The target is an RND transporter from Burkholderiales, or possibly one domain of it.

Target sequence: MTAKHLAAMAGLWLCAATGAQAQTGSHAGHEHDTPPEATPASVPAKAEAWAEGEIRKIDPKTGKVTLKHGYIPSLDMPPMTTVFGISDKQMLSRFKVGDKVRFEAVDENGQLKVTEMVAR

Starting minibinder sequence: SINSRRLLAMLRWQYRQQKKVTDKEGQDQLIENLKFAIEEMGGDDEELKKVLKEMEKSFEEDGEIDYERMEYYIEKLIKLVKQQ

Backbone model:
């Protein structure tokens, strides 16, 4: 084990990515990107610029997931198939290849990471 | 039949992304993503495949990040897609 991937397991990583990079670089100041009012039906679907995708590969040893995804608003990222890091390896154990998901991702200094993922 | 537009949008996004990458692992990940894009959107274009293979081989043999080489290959891919 090298020091490189041990640092990626820090939970604090998620907070820094959502606060600094997304707000200052690509689309900071999206006023209409404030969550639409949560309906009383209460699932926040699409409210926070979540993206949709399908799991193409899971590598639990390195904590990476490959997603074929649609547009990702937070990254201004066009539809493509992309390898993402994931710091919570327990999250990966709840999914399998072929699963359709909604997810949120950030860019941490050129490293793409999934911060939240749920089944659809 | 909009493969060129989708591929250009992805290539231009990757051009901006590669400048943010800070280590060799991120650079290798970007190459893998380019491979996915060309396999998915590049059709039967043999020159795109040839450039991709050249790029993969070029980065296989070094251990340091190389922004100028990455930029060169992404620009080369963009030019090829525009010629279509």
């Amino acid at each position: 084990m090298t020091a490189k991937h041990l640092a990626a397991m820090a939970g604090l990583w998620l907070c820094a990515a959502t606060g600094a990079q997304a707000q200052t670089g690509s689309h900071a100041g999206h006023e209409h990107d404030t969550p639409p009012e949560a309906t009383p039906a209460s699932v926040p679907a699409k409210a926070e610029a979540w993206a949709e995708g399908e799991i193409r590969k899971i590598d639990p040893k390195t904590g990476k997931v490959t997603l074929k995804h649609g547009y990702i608003p937070s990254l201004d990222m066009p539809p493509m198939t992309t390898v993402f890091g994931i710091s919570d390896k327990q999250m990966l154990s709840r999914f399998k290849v072929g699963d359709k998901v909604r997810f949120e991702a950030v860019d941490e200094n050129g490293q793409l990471k999934v911060t939240e993922m749920v089944a659809r | 039949s909009i493969n060129s537009r989708r591929l250009l949008a992805m290539l231009r996004w990757q051009y901006r992304q590669q400048k943010k990458v800070t280590d060799k692992e991120g650079q290798d990940q970007l190459i893998e993503n380019l491979k996915f894009a060309i396999e998915e959107m590049g059709g039967d274009d043999e020159e795109l495949k040839k450039v991709l293979k050249e790029m993969e081989k070029s980065f296989e043999e070094d251990g340091e990040i190389d922004y100028e080489r990455m930029e060169y290959y992404i620009e080369k891919l963009i030019k090829l897609v525009k010629q279509q």

The structures and binding effects we are about to see all come from computation rather than measurement, so they may be mistaken.

## Mutant 1: Q14F

We begin in the binder's first helix with Q14F, which is predicted to be helpful. The glutamine only grazes the target's M80, whereas the phenylalanine rests against it. An aromatic ring is a good partner for methionine, which plausibly explains the gain. Elsewhere, the binder's T22 and Q29 gain hydrogen bonds to the target's backbone, although Q29 leaves target V83 and binder E25 loses its salt bridge to target K64. We keep the change.

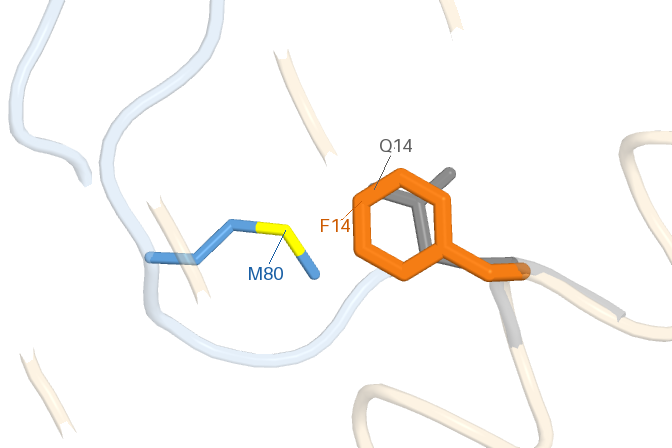
Q14F is shown beside the target's M80, with the old side chain in gray, the new one in orange and the target residue in blue. Each close-up shows one of several predicted models, with close polar atoms joined by dashes; some don't hold up in repeat predictions, and the text doesn't count them.

## Mutant 2: A9F and K20E

Together, A9F and K20E, both in the first helix, are predicted to be very harmful. Beforehand, A9 brushes the target's P78, and K20 lightly touches the target's D107, N109 and G110. The mutant cannot be placed reliably, so we have no new contacts to read. Glutamate may be repelled by D107, or the ring may crowd P78, but we cannot separate the two. Neither change stays.

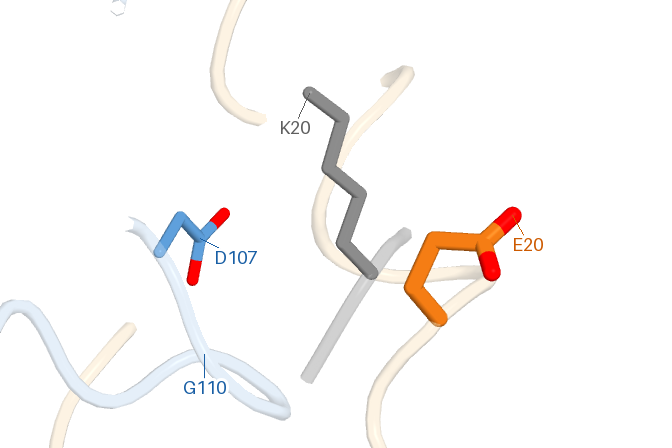
K20E is shown with the target's D107 and G110.

## Mutant 3: W13M and R16K

Along the same helix, the pair W13M and R16K is predicted to be harmful. Tryptophan donates a hydrogen bond to the backbone of target L75 and lies against target M77, P78 and L112. Of these, methionine keeps only M77. Lysine, despite its positive charge, does not maintain arginine's salt bridge to target D76. Either loss could matter, and we drop the pair.

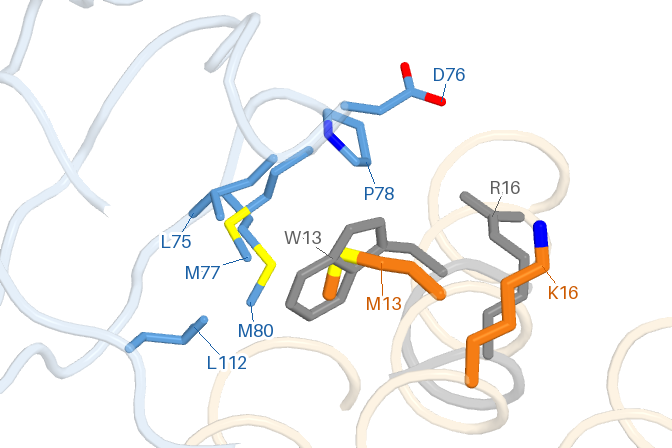
W13M and R16K appear among the target's L75, D76, M77, P78, M80 and L112.

## Mutant 4: R16Q

R16Q on its own is predicted to be harmless. The salt bridge to the target's D76 disappears, and glutamine finds no lasting partner, yet the mutant stays level with the best design so far. That bridge seems to add little, perhaps because water competes for both charges. With nothing gained, we keep R16.

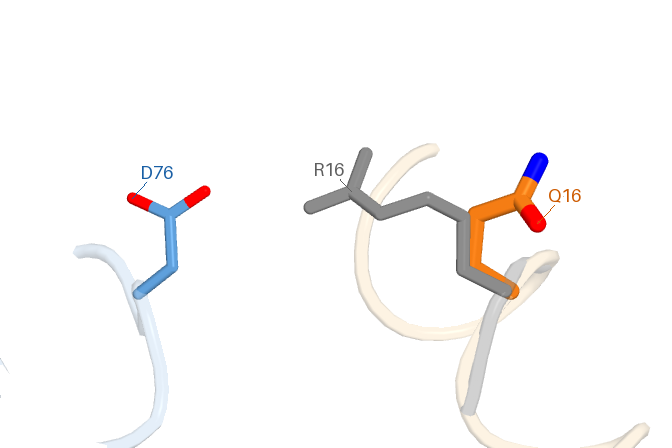
R16Q is shown with the target's D76.

## Mutant 5: E40Y

In the second helix we have E40Y, and the prediction is that it is harmless. Glutamate makes a salt bridge to target K68 and a hydrogen bond to target T81, while tyrosine simply leans on T81. Trading polar bonds for surface contact appears to come out even, so E40 remains.

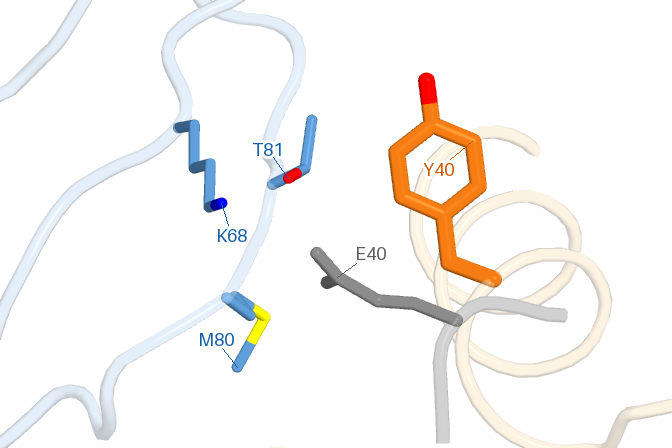
E40Y appears with the target's K68, M80 and T81.

## Mutant 6: W13M

Now W13M comes alone, and it is predicted to be harmful. Again the position holds on to target M77 but loses target P78, L112 and the bond to the L75 backbone. Methionine has neither the broad ring nor the NH donor of tryptophan, which probably explains the cost. This change would be enough to account for the earlier result with R16K. We retain W13.

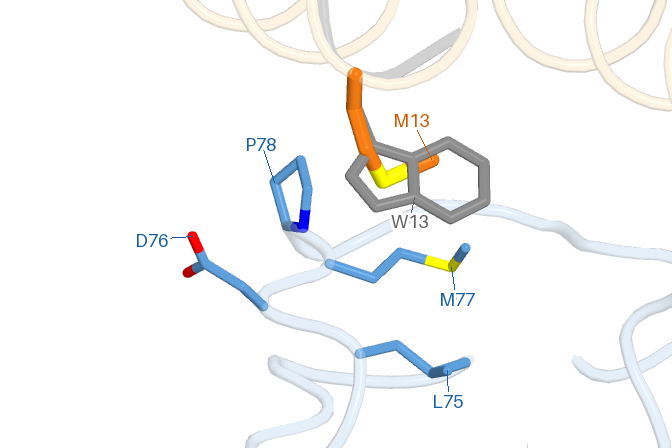
W13M is shown with the target's L75, D76, M77 and P78, with the old binder laid onto the new pose.

## Mutant 7: K20R and S58E

Combining K20R in the first helix with S58E in the third is predicted to be helpful. Where lysine only skims the target, arginine forms a salt bridge to target D107, and its backbone hydrogen-bonds to that of target G110. Arginine's flat, charged tip pairs well with a carboxylate. Binder position 58 has no stable contact before or after, so K20R is the likelier cause, though it is not tested alone. Both changes go forward.

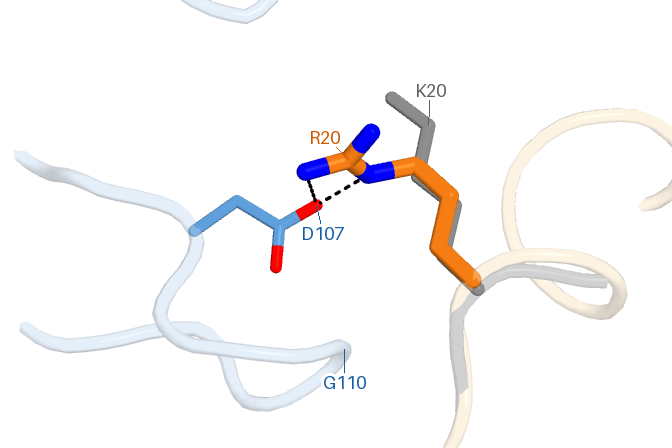
K20R is shown with the target's D107 and G110.

## Mutant 8: S4N

Near the start of the first helix, S4N is predicted to be harmless. Neither serine nor asparagine engages the target consistently, so this exchange of small polar residues seems to have little to act on. The best design so far is unchanged.

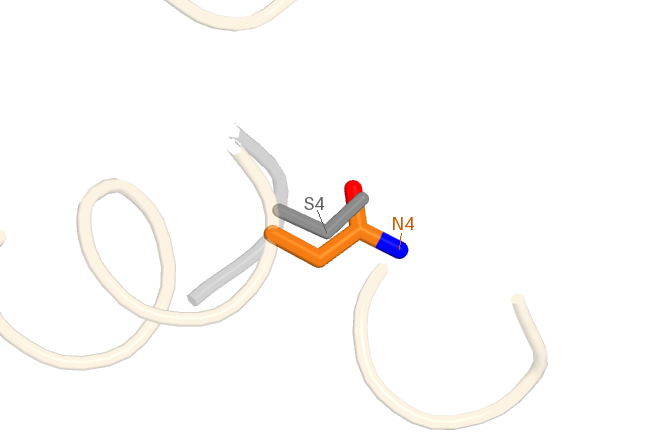
S4N is shown, with no target residue near enough to draw.

## Mutant 9: Q17F

Next is Q17F, in the first helix, a change predicted to be helpful. Glutamine offers a hydrogen bond to the backbone of target G110. Phenylalanine gives that up and settles against the target's D107, G110 and L112. Covering this patch with a ring appears to be worth more than the polar bond, which makes sense beside a leucine and a glycine that leaves room for close approach. F17 joins the design.

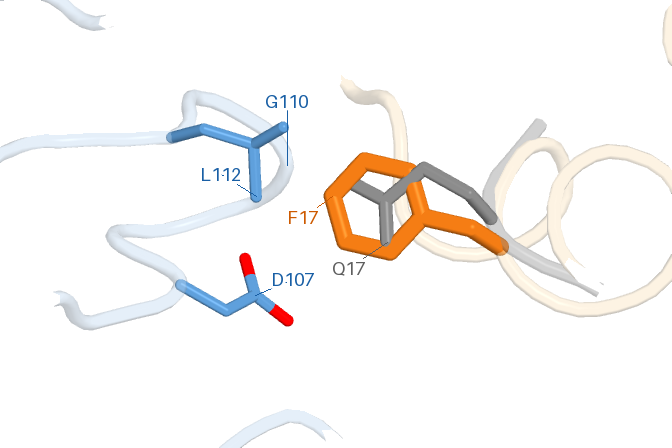
Q17F appears with the target's D107, G110 and L112.

## Mutant 10: R20Y

One helical turn further on, R20Y is predicted to be harmful. Arginine's salt bridge to target D107 goes, and tyrosine makes only a bond between its own backbone and that of target G110. This suggests that the position benefits from a positive group that actually engages D107, something lysine hardly does. We stay with R20.

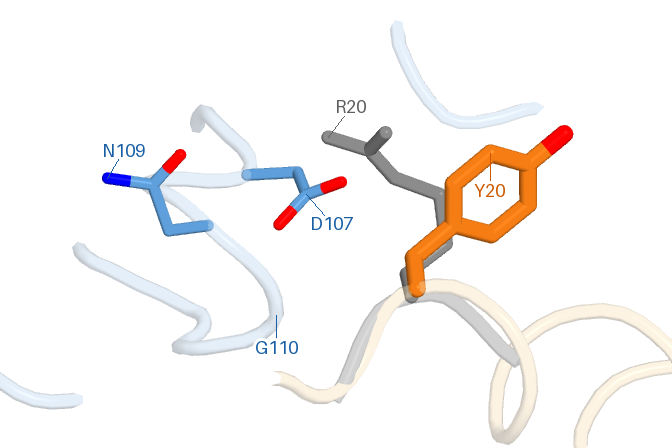
R20Y is shown with the target's D107, N109 and G110.

## Mutant 11: V21L and E32G

V21L, in the loop after the first helix, comes with E32G in the second helix, and the pair is predicted to be severely harmful. Leucine, like valine, just brushes target G110. Glycine, however, gives up glutamate's contact with target V83, and its flexibility tends to destabilize helices. That makes E32G the stronger suspect, without proving it. We discard both.

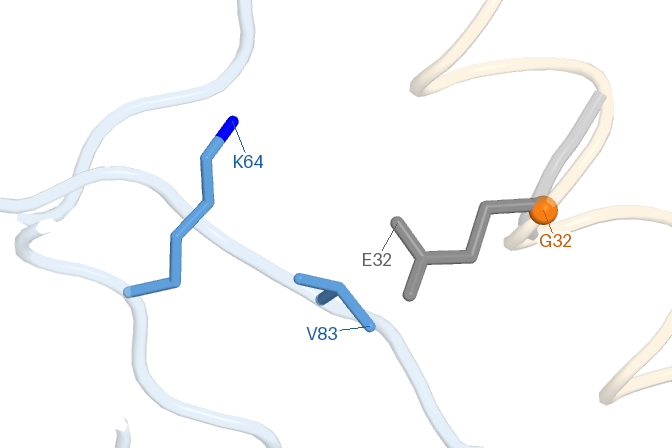
E32G appears with the target's K64 and V83.

## Mutant 12: A9R

Back in the first helix, the prediction for A9R is that it is harmless. Alanine and arginine alike make only glancing contact with target P78. A long side chain evidently fits here, which hints that K20E was the trouble in the second mutant, although a rigid ring could behave differently from arginine. A9 stays.

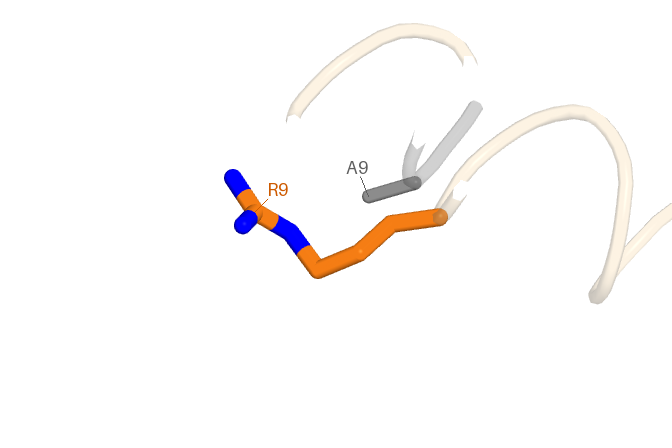
A9R is shown without target residues, as none is close enough to draw.

## Mutant 13: M10Q and F36I

M10Q in the first helix and F36I in the second are together predicted to be helpful. Glutamine preserves methionine's contact with target M80, and its amide adds a hydrogen bond to the backbone of target P79. At binder position 36, phenylalanine lies against target V83, while isoleucine meets target T81 instead. The gain could come from either change or both, and we carry both forward.

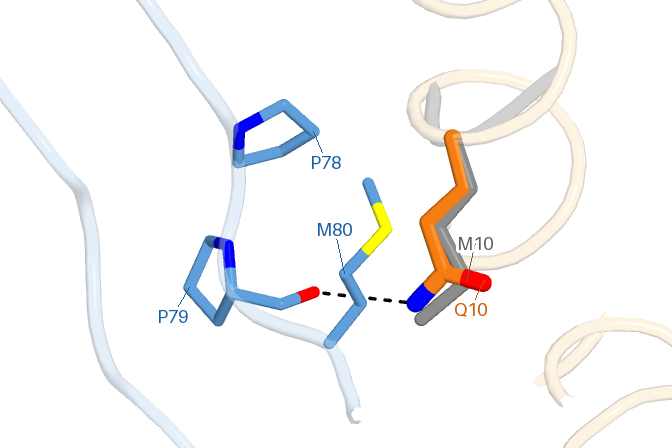
M10Q is shown with the target's P78, P79 and M80, with the old binder superimposed on the new pose.

## Mutant 14: E64I

E64I, in a later loop of the binder, is predicted to be harmless. Neither residue has a lasting contact with the target. Elsewhere, binder D28 gains a salt bridge to the target's K64 and binder T22 loses its bond to target N109, with no evident net effect. We leave this change behind.

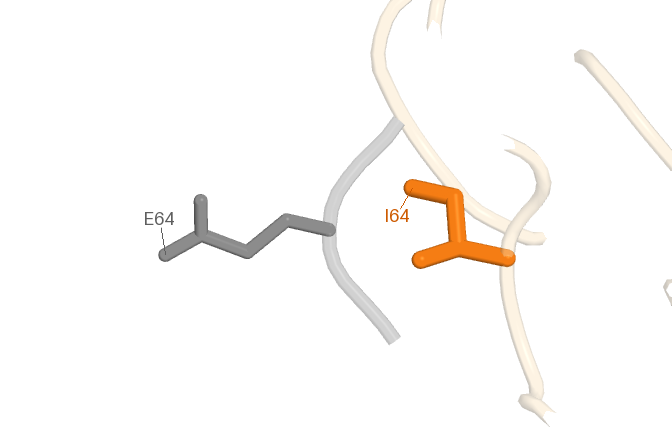
E64I is shown with the old binder laid onto the new pose and no target residue within drawing range.

## Mutant 15: Q10I

Returning to the first helix, we find Q10I predicted to be harmless. Isoleucine still sits against target M80, but its side chain cannot hydrogen-bond to the backbone of target P79. That bond therefore looks dispensable, and we should be wary of crediting it for the gain from M10Q and F36I. The best design so far keeps Q10.

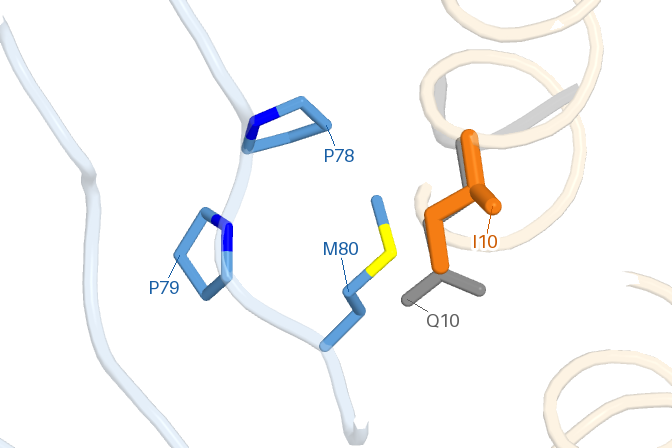
Q10I appears with the target's P78, P79 and M80.

## Mutant 16: F14M

The change F14M is predicted to be harmless. Methionine nestles against the target's M80, as phenylalanine does. Set beside the original glutamine, this suggests that the position needs a sizeable hydrophobic side chain, whether or not it is aromatic. We keep F14.

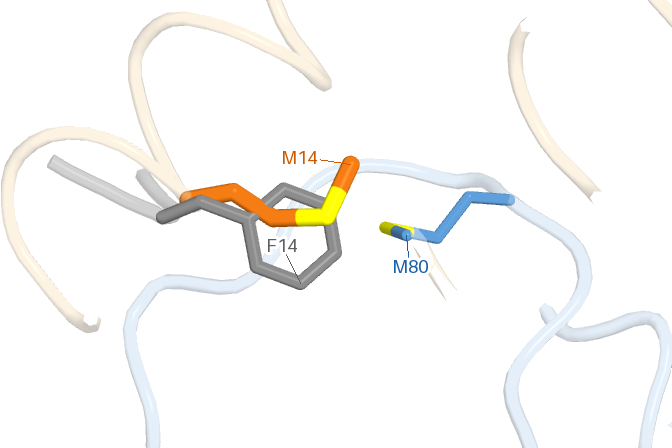
F14M is shown with the target's M80.

## Mutant 17: R16K and E32P

Taken together, R16K in the first helix and E32P in the second are predicted to be harmful. Lysine loses the salt bridge to target D76. Proline loses both the salt bridge that glutamate now makes to target K64 and its contact with target V83. Since R16Q shed the D76 bridge without apparent cost, suspicion falls on proline, which lacks the backbone NH a helix relies on. Neither change is kept.

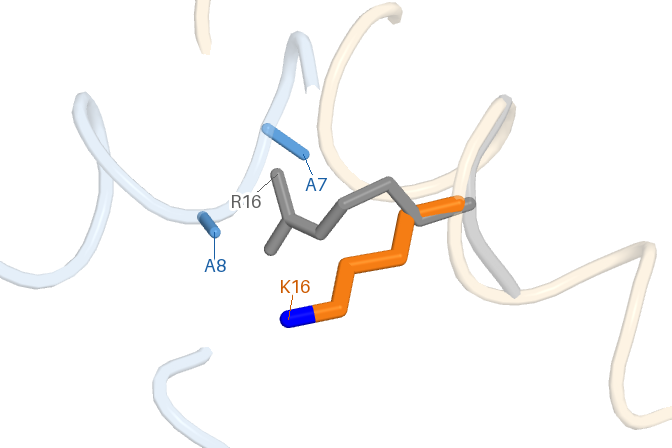
R16K is shown with the target's A7 and A8, with the old binder overlaid on the new pose.

## Mutant 18: D23Q

In the loop between the first two helices, D23Q is predicted to be harmless. Aspartate hydrogen-bonds to target Q111, which glutamine scarcely reaches. The binder's neighbouring R20, V21 and T22 pick up contacts with the target's N109 and G110, perhaps making up the difference. D23 remains.

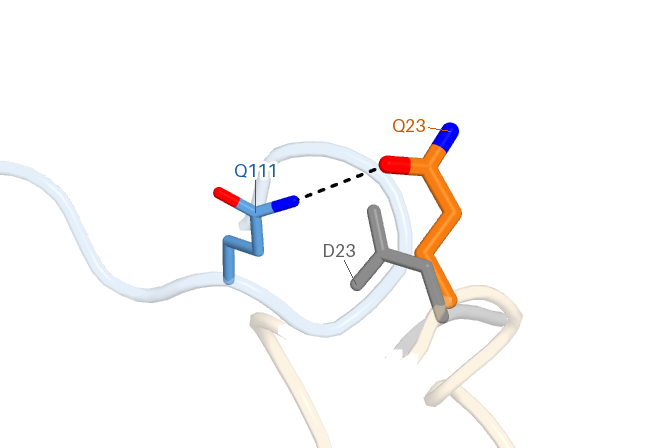
D23Q appears with the target's Q111.

## Mutant 19: E64Y and Y67H

Pairing the loop change E64Y with Y67H in the fourth helix is predicted to be harmless. Neither position holds on to the target before or after, which fits the unchanged outcome. We adopt neither.

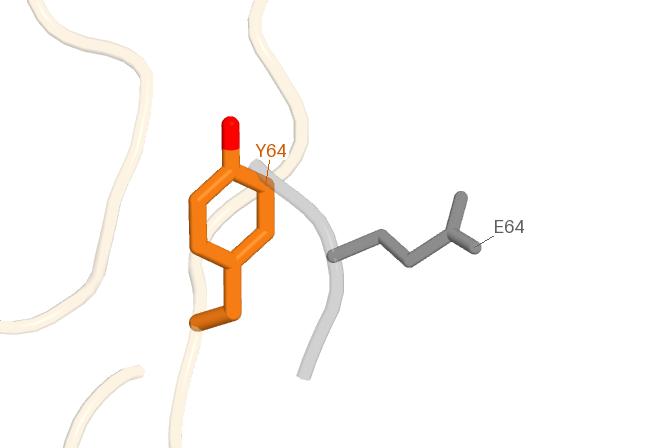
E64Y is shown with the old binder laid onto the new pose and no target residue close enough to include.

## The resulting design

The best design overall is mutant 13, which carries M10Q, Q14F, Q17F, K20R, F36I and S58E. It is predicted to bind far better than the starting design, and its interface is modelled with confidence.

Final sequence: SINSRRLLAQLRWFYRFQKRVTDKEGQDQLIENLKIAIEEMGGDDEELKKVLKEMEKEFEEDGEIDYERMEYYIEKLIKLVKQQ

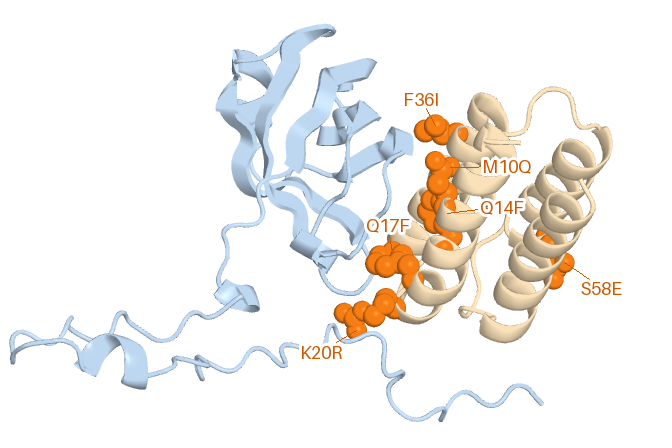
The whole final complex has the target in pale blue and the binder in pale orange, with orange spheres marking side chains that differ from the start.

So what does this target want? Along the binder's first helix, the predictions favor large, mostly nonpolar side chains. They favor tryptophan at 13, covering target M77, P78 and L112 while bonding to the nearby backbone, phenylalanine or methionine at 14 against target M80, and phenylalanine at 17 over target D107, G110 and L112. At 20 they favor arginine, paired with target D107. Position 10 accepts glutamine or isoleucine against target M80.

On the second helix, the favored design has glutamate at 32, meeting target K64 and V83, and isoleucine at 36 beside target T81, though neither position is tested alone. The binder's Q29 and N33 also bond to the target's backbone at V83, but they are never varied.

The predictions argue against methionine at 13 and tyrosine at 20. With less certainty, because these changes come in pairs, they also argue against a negative charge at 20 and against glycine or proline at 32. They are indifferent to the single changes tried at 16, 23 and 40, despite the lost polar bonds, and show no benefit from mutants that alter only positions away from the interface.